The target was a bacterial virulence factor domain-containing protein, possibly a single domain of it.

Target sequence: MQEFLARISQRRAASRSGRLRGSGILTRYQILYWKTVPAQVKVFPESGRPLTRLMPDRFQAEIDRMAMEQGLAGTDDYLNQWQWTAKLERSGNPAQVLEALIQELEAEWNSRSSE

Starting minibinder sequence: MSVEAYIYYLLGHASERVRRFLRRKLEEKGISPEAIEEILDLYSELAQKQIEKAKKEGKPDRKAYLELMEVFFMIIGDDPPEDIIEFLKKLLKK

Predicted structure:
């Protein structure tokens, strides 16, 4: 693990020379779900605290609506639906990964709402 | 959201059910009993403070609710206890 992180650090220094793609950088991330609804994205920079971003407010509003409709509010079943994914990786620096994940999750949501 | 629904959700977060759930999550991470009780006490205090403010003002505070949820997310995630305590104390100072 340490050798992998060291190689990524060296590549980041070299890649600032204006490549078209951010290839060579991998960022770890997790997504928090309530059932199938995303609520927050977390990305892990090489150093420092994780960067987090709540999904737009309408996602939490949908979670609240579903919980009330399904009779889950105020129950253990509601609480047990909160799950972080395993740590995953994708190409890009932390900011690129965070933005891409938000956009993709919004697009998936919009597609489900349109059907 | 109505102020009634807002207070309902906050009362849930201050409940013994949520406290037991969060305690279990913190215990699973191997956090010391002392740190666990501090986190749970601060969390309950934050929820109660928001309830009292909502009752007095008669309106929801969606931002404050989402901040409480963010602490909930830290507790069920991998965040270390010192970061959780620091964030809770910062929120309580507002």
């Amino acid at each position: 693990m340490q050798e992998f992180l060291a190689r990524i650090s060296q590549r980041r220094a070299a890649s600032r020379s204006g490549r078209l793609r951010g290839s060579g950088i991998l960022t770890r991330y997790q997504i928090l779900y309530w059932k199938t609804v995303p609520a927050q994205v977390k990305v892990f920079p090489e150093s420092g605290r994780p960067l987090t971003r709540l999904m737009p407010d309408r996602f939490q509003a949908e979670i609240d609506r579903m919980a009330m409709e399904q009779g889950l509010a105020g129950t253990d079943d509601y609480l047990n639906q909160w799950q972080w994914t395993a740590k995953l990786e994708r190409s890009g620096n932390p900011a690129q990964v965070l933005e891409a994940l938000i956009q993709e999750l919004e697009a998936e949501w919009n597609s489900r709402s349109s059907e | 959201m109505s102020v009634e629904a807002y207070i309902y959700y906050l009362l849930g977060h201050a409940s013994e059910r949520v406290r037991r759930f969060l305690r279990r999550k913190l215990e699973e991470k191997g956090i010391s009993p002392e740190a666990i009780e501090e986190i749970l006490d601060l969390y309950s205090e934050l929820a109660q403070k928001q309830i009292e403010k909502a009752k007095k003002e008669g309106k929801p505070d969606r931002k404050a609710y989402l901040e409480l949820m963010e602490v909930f997310f830290m507790i069920i995630g991998d965040d270390p206890p010192e970061d959780i305590i620091e964030f809770l104390k910062k929120l309580l100072k507002k």

All structures and binding outcomes here were computed, and none should be taken as an experimental measurement.

## Design 1: F21M

With F21M in place, predicted binding fell sharply from that of the starting design, which remained the incumbent. F21, in the binder's second helix, had rested against target L79, and with methionine the complex could not be modelled reliably. Methionine is also hydrophobic, so the flat, rigid shape of the ring was probably what mattered.

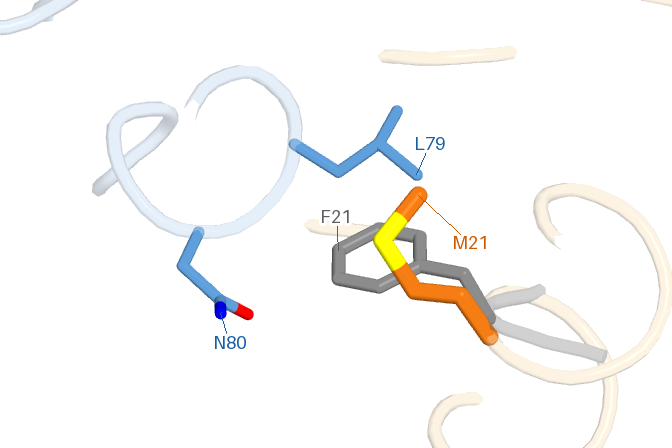
F21M laid onto the earlier design's pose near target L79 and N80, with the old side chain gray, the new one orange and target residues blue. The close-ups each come from a single predicted structure, whose polar contacts are dashed; the description keeps to bonds found in a majority of the models.

## Design 2: D83Y

For D83Y, the predicted result was a loss of binding relative to the incumbent. D83, in the binder's fifth helix, had formed a salt bridge with target R49, whereas tyrosine only lay against that arginine. New contacts from binder R17 to target G74 and binder E70 to target Q40 did not compensate. The cost may have come from putting a bulky ring where a small polar group had been.

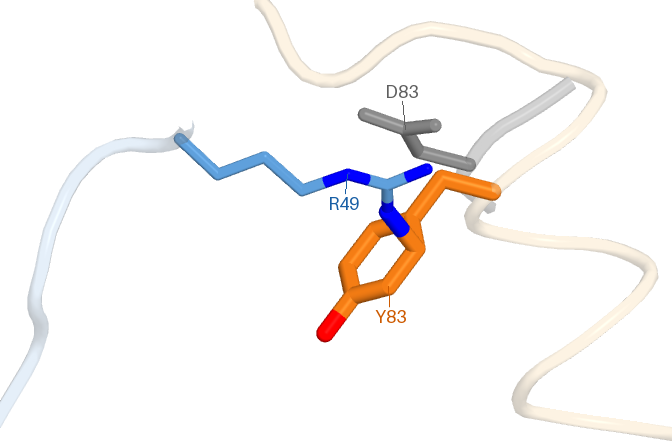
D83Y beside target R49.

## Design 3: E70A+D83A

E70A+D83A, when placed in the incumbent, shifted predicted binding strongly downward. E70, in the binder's fourth helix, had only grazed target Q40, T52 and L54, while D83 had paired with target R49. The alanines removed both carboxylates, and no dependable arrangement of the complex emerged. The loss could not be assigned to either swap alone.

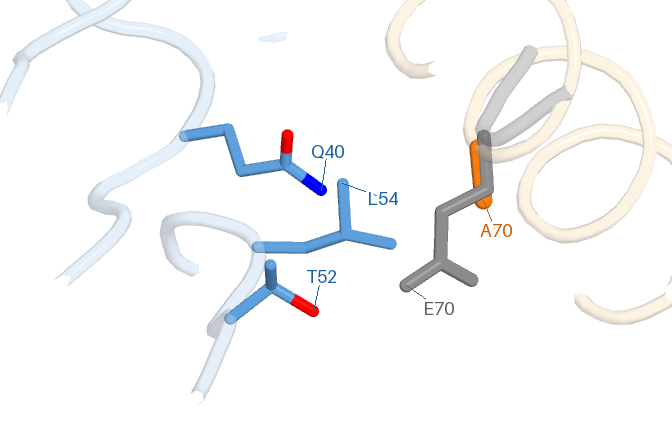
E70A with target Q40, T52 and L54.

## Design 4: Y9E+D78Y+D83E

Under Y9E+D78Y+D83E, the modelled interface became much weaker. Y9, in the binder's first helix, had leaned on target D64, but glutamate only brushed target A73, perhaps repelled by the aspartate. In the binder's loop, D78Y traded a salt bridge with target K87 for contact with target Q30. E83 hardly reached target R49, and binder E86 lost its bridge to that arginine too. Several charge pairs thus failed together, leaving no single culprit.

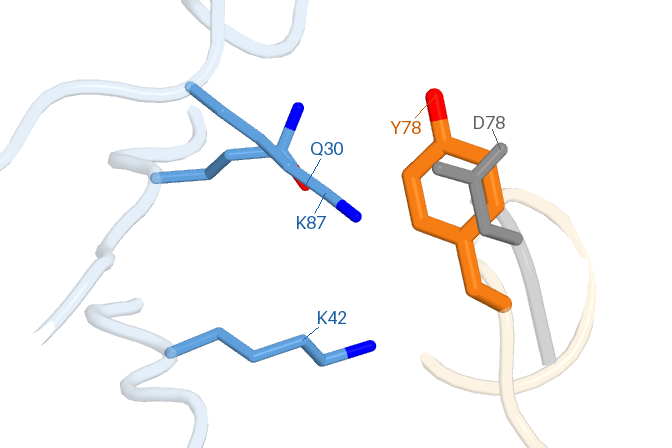
D78Y with target Q30, K42 and K87.

## Design 5: F21L

The swap was F21L, and the predicted call was greatly weakened binding relative to the incumbent. The binder's phenylalanine had covered target L79, and leucine left the docking uncertain. Neither a flexible nor a branched aliphatic side chain had replaced it successfully, suggesting that the ring's size and shape were needed, either against L79 or within the binder's own fold.

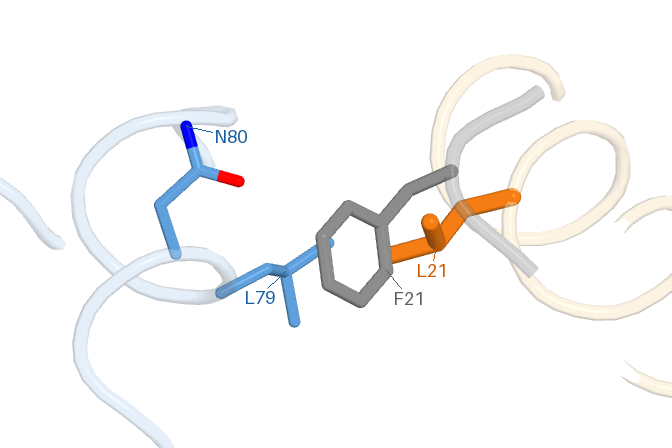
F21L near target L79 and N80.

## Design 6: M69S+G77W+D83E

The verdict on M69S+G77W+D83E was heavily reduced predicted binding. M69, in the binder's fourth helix, had lain against target W82, loop residue G77 had skirted target W84, and D83 had bridged to target R49. The variant had no trustworthy placement. Serine may have uncovered W82, or tryptophan may have crowded a loop that relied on glycine's flexibility, but the effects were inseparable.

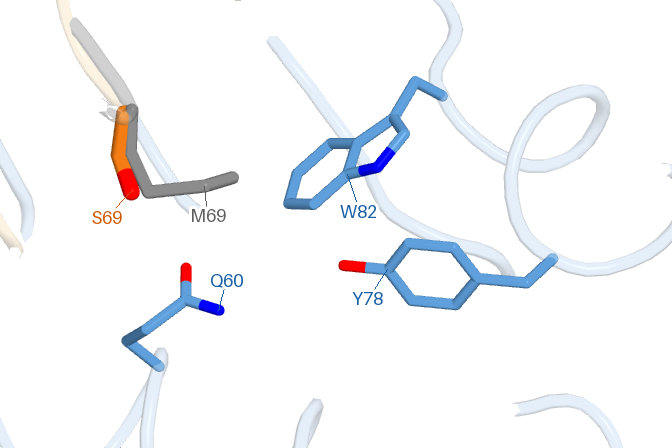
M69S laid onto the earlier design's pose, with target Q60, Y78 and W82.

## Design 7: R17Y+R62D

With R17Y+R62D in place, predicted binding dropped steeply. R17, in the binder's second helix, had hydrogen-bonded to the backbone of target G74, contacted T75, D76 and L79, and formed a salt bridge with D76. R62, in the fourth helix, had paired with target D57 and D64. No reliable complex was found. Both positive charges facing these aspartates were gone, and one had become negative, which plausibly turned attraction into repulsion.

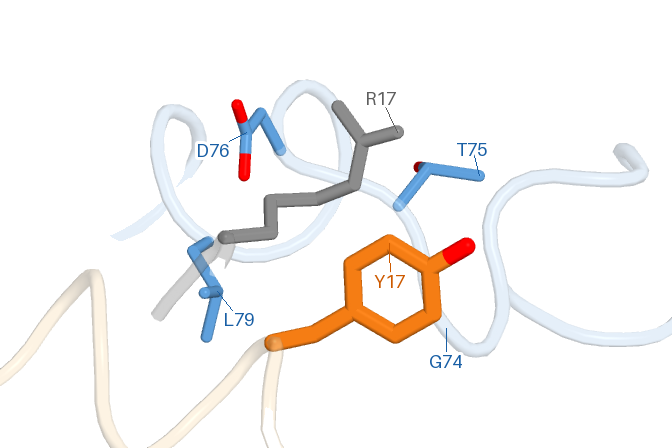
R17Y with target G74, T75, D76 and L79.

## Design 8: R62Y

Examined for binding, R62Y gave a large predicted loss relative to the incumbent. This swap removed the binder's salt bridges to target D57 and D64 without adding a negative charge, yet the binder still could not be placed with confidence. That suggested this acidic stretch of target helix needed a positive partner, and that a neutral ring was no substitute.

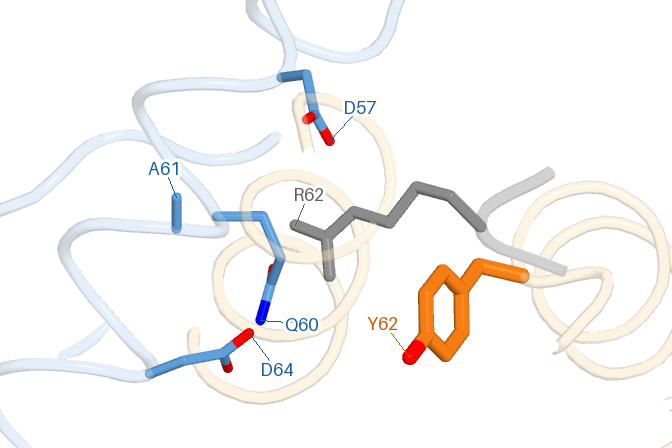
R62Y laid onto the earlier design's pose, with target D57, Q60, A61 and D64.

## Design 9: R17P

R17P, introduced into the incumbent, moved predicted binding far in the unfavorable direction. Proline lost the arginine's hydrogen bond and salt bridge, and stayed only loosely near target G74, D76 and L79. Binder R20 took over the pairing with D76 and binder Y8 met target M68, while binder E86 let go of target R49. A replacement charge was apparently not enough, perhaps because R17 also gripped the target's backbone and proline can distort a helix.

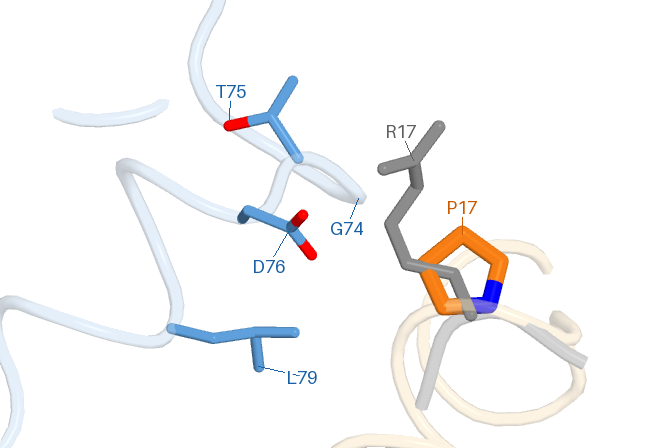
R17P with target G74, T75, D76 and L79.

## Design 10: F72H

Under F72H, the interface was predicted to become far weaker. F72, in the binder's fourth helix, had nestled against target L79 and W82, and the histidine variant yielded no credible docked structure. Histidine keeps a ring but is smaller and more polar, so it probably suited this hydrophobic surface poorly.

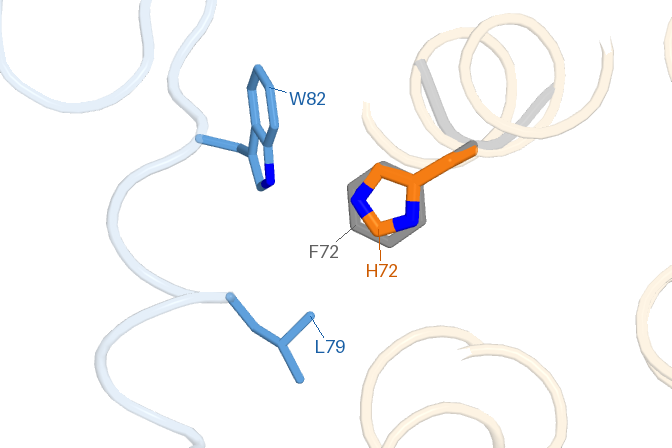
F72H laid onto the earlier design's pose, with target L79 and W82.

## Design 11: F73V

For F73V, the computed call was much weaker binding than the incumbent's. F73, also in the binder's fourth helix, had reached target L32, A39, Q40, L54 and W82, and its backbone had hydrogen-bonded to W84. With valine, the binder's position became uncertain. A short, branched side chain probably could not fill this pocket on the target's strands, and valine is also a poorer helix former.

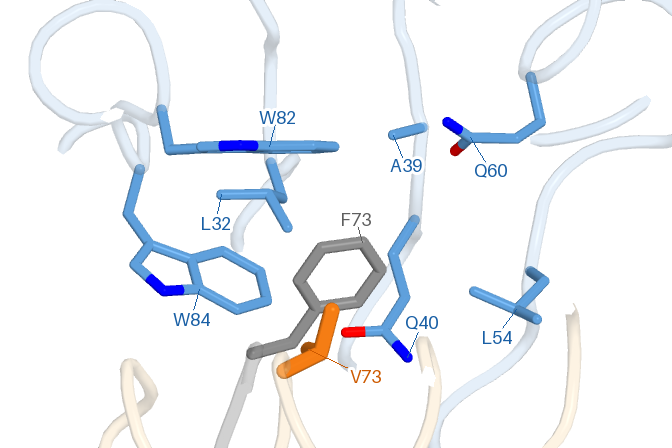
F73V with target L32, A39, Q40, L54, Q60, W82 and W84.

## Design 12: E52K

The verdict on E52K was improved predicted binding, and it became the incumbent. Position 52, in the binder's third helix, had no persistent target contact with either side chain. Elsewhere, binder Y8 settled against target M68, binder Y9 hydrogen-bonded to the backbone of target D64, and binder Y65 met D64 as well. The charge reversal may have acted through the binder's fold or overall charge, but no direct contact explained the gain.

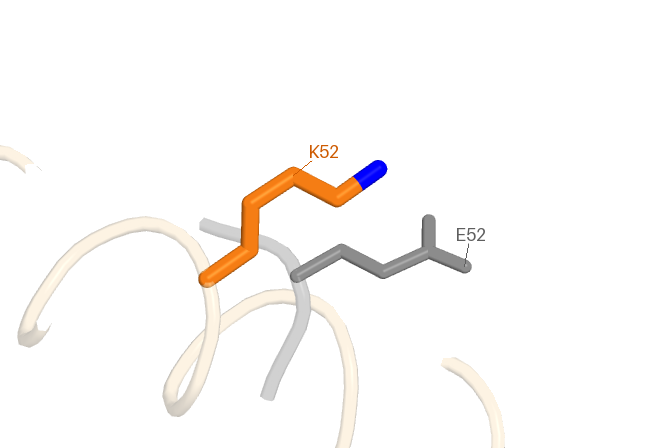
E52K, with no target residue close enough to be drawn.

## Design 13: A5D+G12F

With A5D+G12F added to the E52K incumbent, predicted binding rose, and both swaps were carried forward. Neither position in the binder's first helix had steadily touched the target, and D5 still did not. F12, however, reached target G74, Y78 and L79. Binder Y8 exchanged its contact with target M68 for a hydrogen bond to the backbone of target A73, and binder D83 nestled against target R49. A ring covering previously unused hydrophobic surface was the likeliest explanation, although G12F was never tested alone.

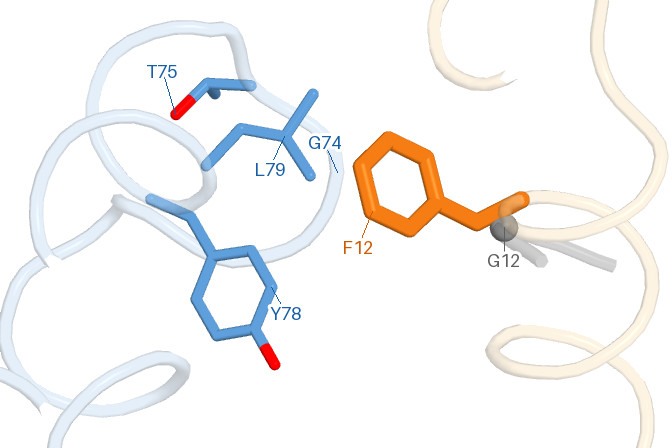
G12F with target G74, T75, Y78 and L79.

## Design 14: F73N+D83N+E86K

For F73N+D83N+E86K, the outcome was a large predicted loss of binding against the incumbent. Binder N73 retained only target L32 from the pocket that phenylalanine had filled. In the fifth helix, N83 and K86 both lost hold of target R49, and the lysine brought a like charge to that region. Underfilling the pocket agreed with the F73V result, though the lost salt bridges may have contributed.

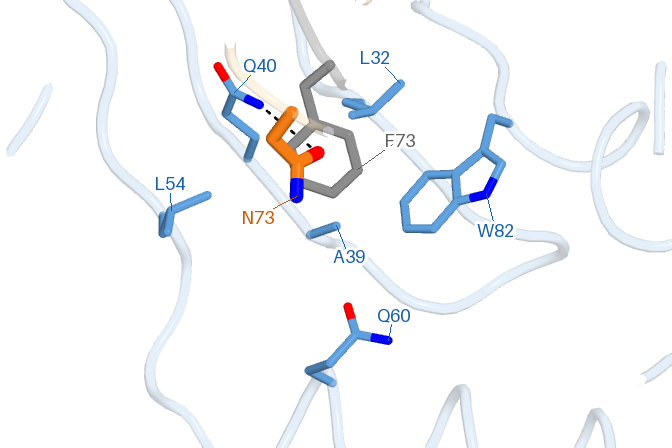
F73N with target L32, A39, Q40, L54, Q60 and W82.

## Design 15: Y9L+P60L+P81A

Y9L+P60L+P81A, when placed in the incumbent, shifted predicted binding favorably, and this design took over. Binder L9 kept contact with target D64 but gave up the tyrosine's hydrogen bond and its contact with target M68. Nearby, binder M1 and D5 moved against M68, and binder Y6 against D64. Positions 60, in a loop, and 81, in the fifth helix, stayed off the interface. The smaller leucine may have let the first helix sit closer, or removing the prolines may have eased the backbone. No design separated these possibilities.

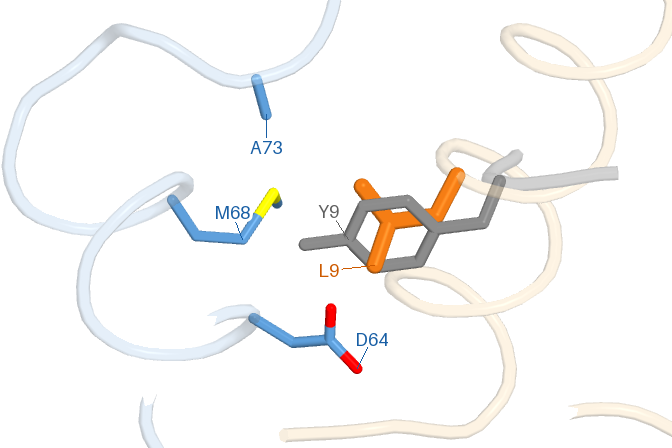
Y9L with target D64, M68 and A73.

## Design 16: E70K

Under E70K, the modelled interface became neither clearly stronger nor weaker, and the incumbent was kept. Binder E70 had rested on target L54, while lysine only skimmed T52 and L54. That a charge reversal cost so little suggested a peripheral position with no essential charge pairing.

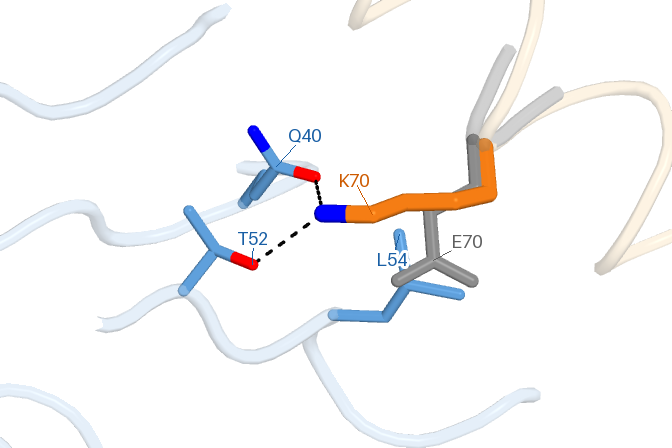
E70K with target Q40, T52 and L54.

## Design 17: M1F

The predicted call for M1F was essentially unchanged binding, so it was not adopted. At the binder's N-terminus, phenylalanine kept methionine's contacts with target D64 and M68 and added R65. Meanwhile, binder Y6 lost D64 and binder Y8 lost M68. The ring appeared to redistribute contact along this target helix without a net benefit.

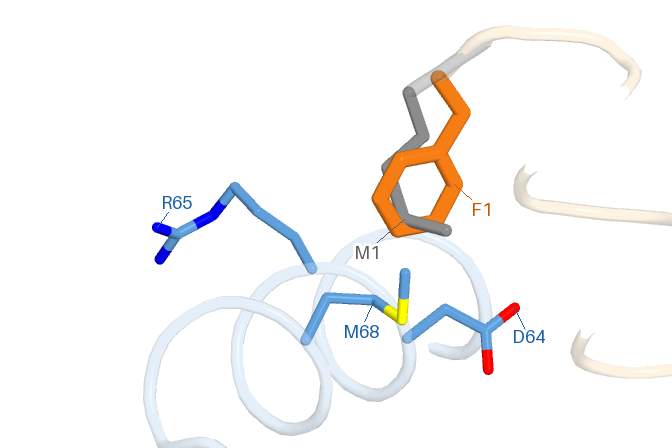
M1F with target D64, R65 and M68.

## Design 18: F12Y+D79T+D83N

The verdict on F12Y+D79T+D83N was about the same predicted binding, and the incumbent stood. Binder Y12 preserved the contacts with target G74, Y78 and L79, and added a hydrogen bond to the backbone of T75. D79T, in the binder's loop, removed a salt bridge to target K42, and D83N removed one to target R49. Both new side chains lay only loosely near R49, which binder P80 now touched. Either these bridges were dispensable in this background, or the new contacts offset their loss.

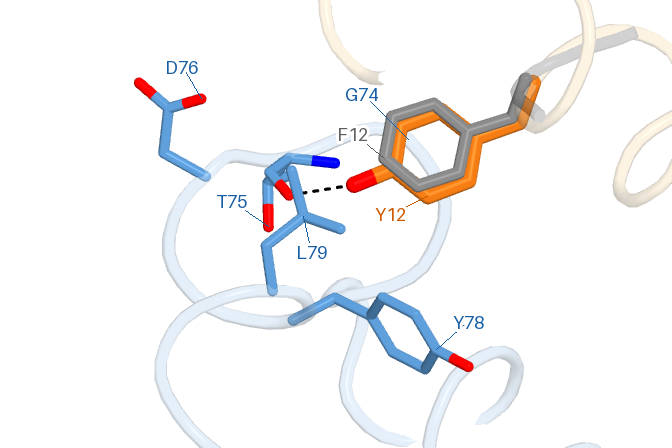
F12Y with target G74, T75, D76, Y78 and L79.

## Design 19: D5S+D83E

With D5S+D83E in place, predicted binding stayed about level, and neither swap was kept. Binder S5 had only a faint contact with target M68, where aspartate had sat closer. Binder E83 preserved the salt bridge with target R49 and also lay along its side chain. Both positions seemed tolerant, which hinted that the companion swaps had driven the earlier losses involving D83E, although the background had since changed.

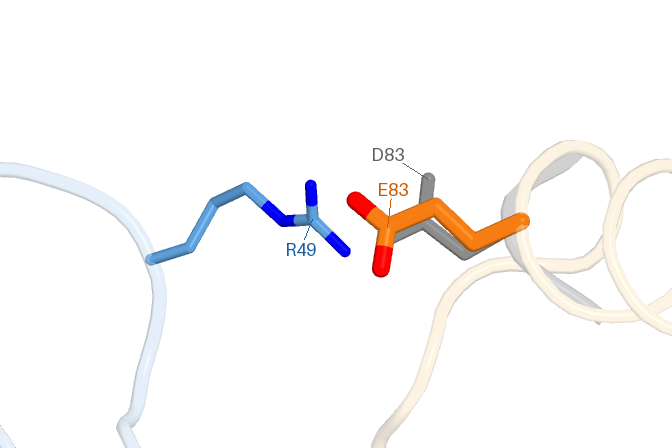
D83E beside target R49.

## The best design and what the target favored

Design 15 was the best overall, with far better predicted binding than the start and a confidently modelled interface. It carried A5D+Y9L+G12F+E52K+P60L+P81A.

Final sequence: MSVEDYIYLLLFHASERVRRFLRRKLEEKGISPEAIEEILDLYSELAQKQIKKAKKEGKLDRKAYLELMEVFFMIIGDDPAEDIIEFLKKLLKK

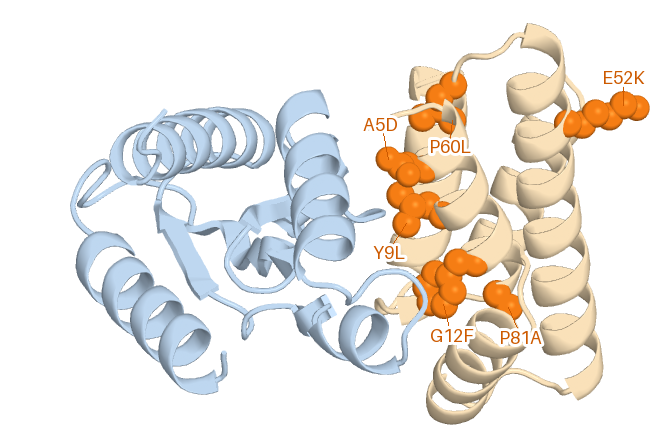
The whole final complex, with the target pale blue, the binder pale orange and side chains that differ from the start as orange spheres.

The predictions favored a core of large hydrophobic rings: binder F73 in the pocket formed by target L32, A39, Q40, L54 and W82, binder F72 against L79 and W82, and binder F21 on L79. Phenylalanine or tyrosine at binder position 12 extended this core toward target G74 and Y78. Around it, they favored arginine at binder 17 for target D76 and the G74 backbone, and arginine at binder 62 for the acidic patch at target D57.

The edges allowed more freedom. Leucine at binder 9 accompanied broader contact between the first helix and target D64 and M68, and lysine at binder 52 helped without touching the target. Binder positions 1, 5 and 70 tolerated the alternatives tried in the best design. Acidic residues at binder 78, 79 and 83 complemented target K42 and R49, though 79 and 83 accepted small neutral side chains alongside F12Y.

The predictions argued against shrinking the core phenylalanines or making them polar, replacing either key arginine, and putting tyrosine at binder 83.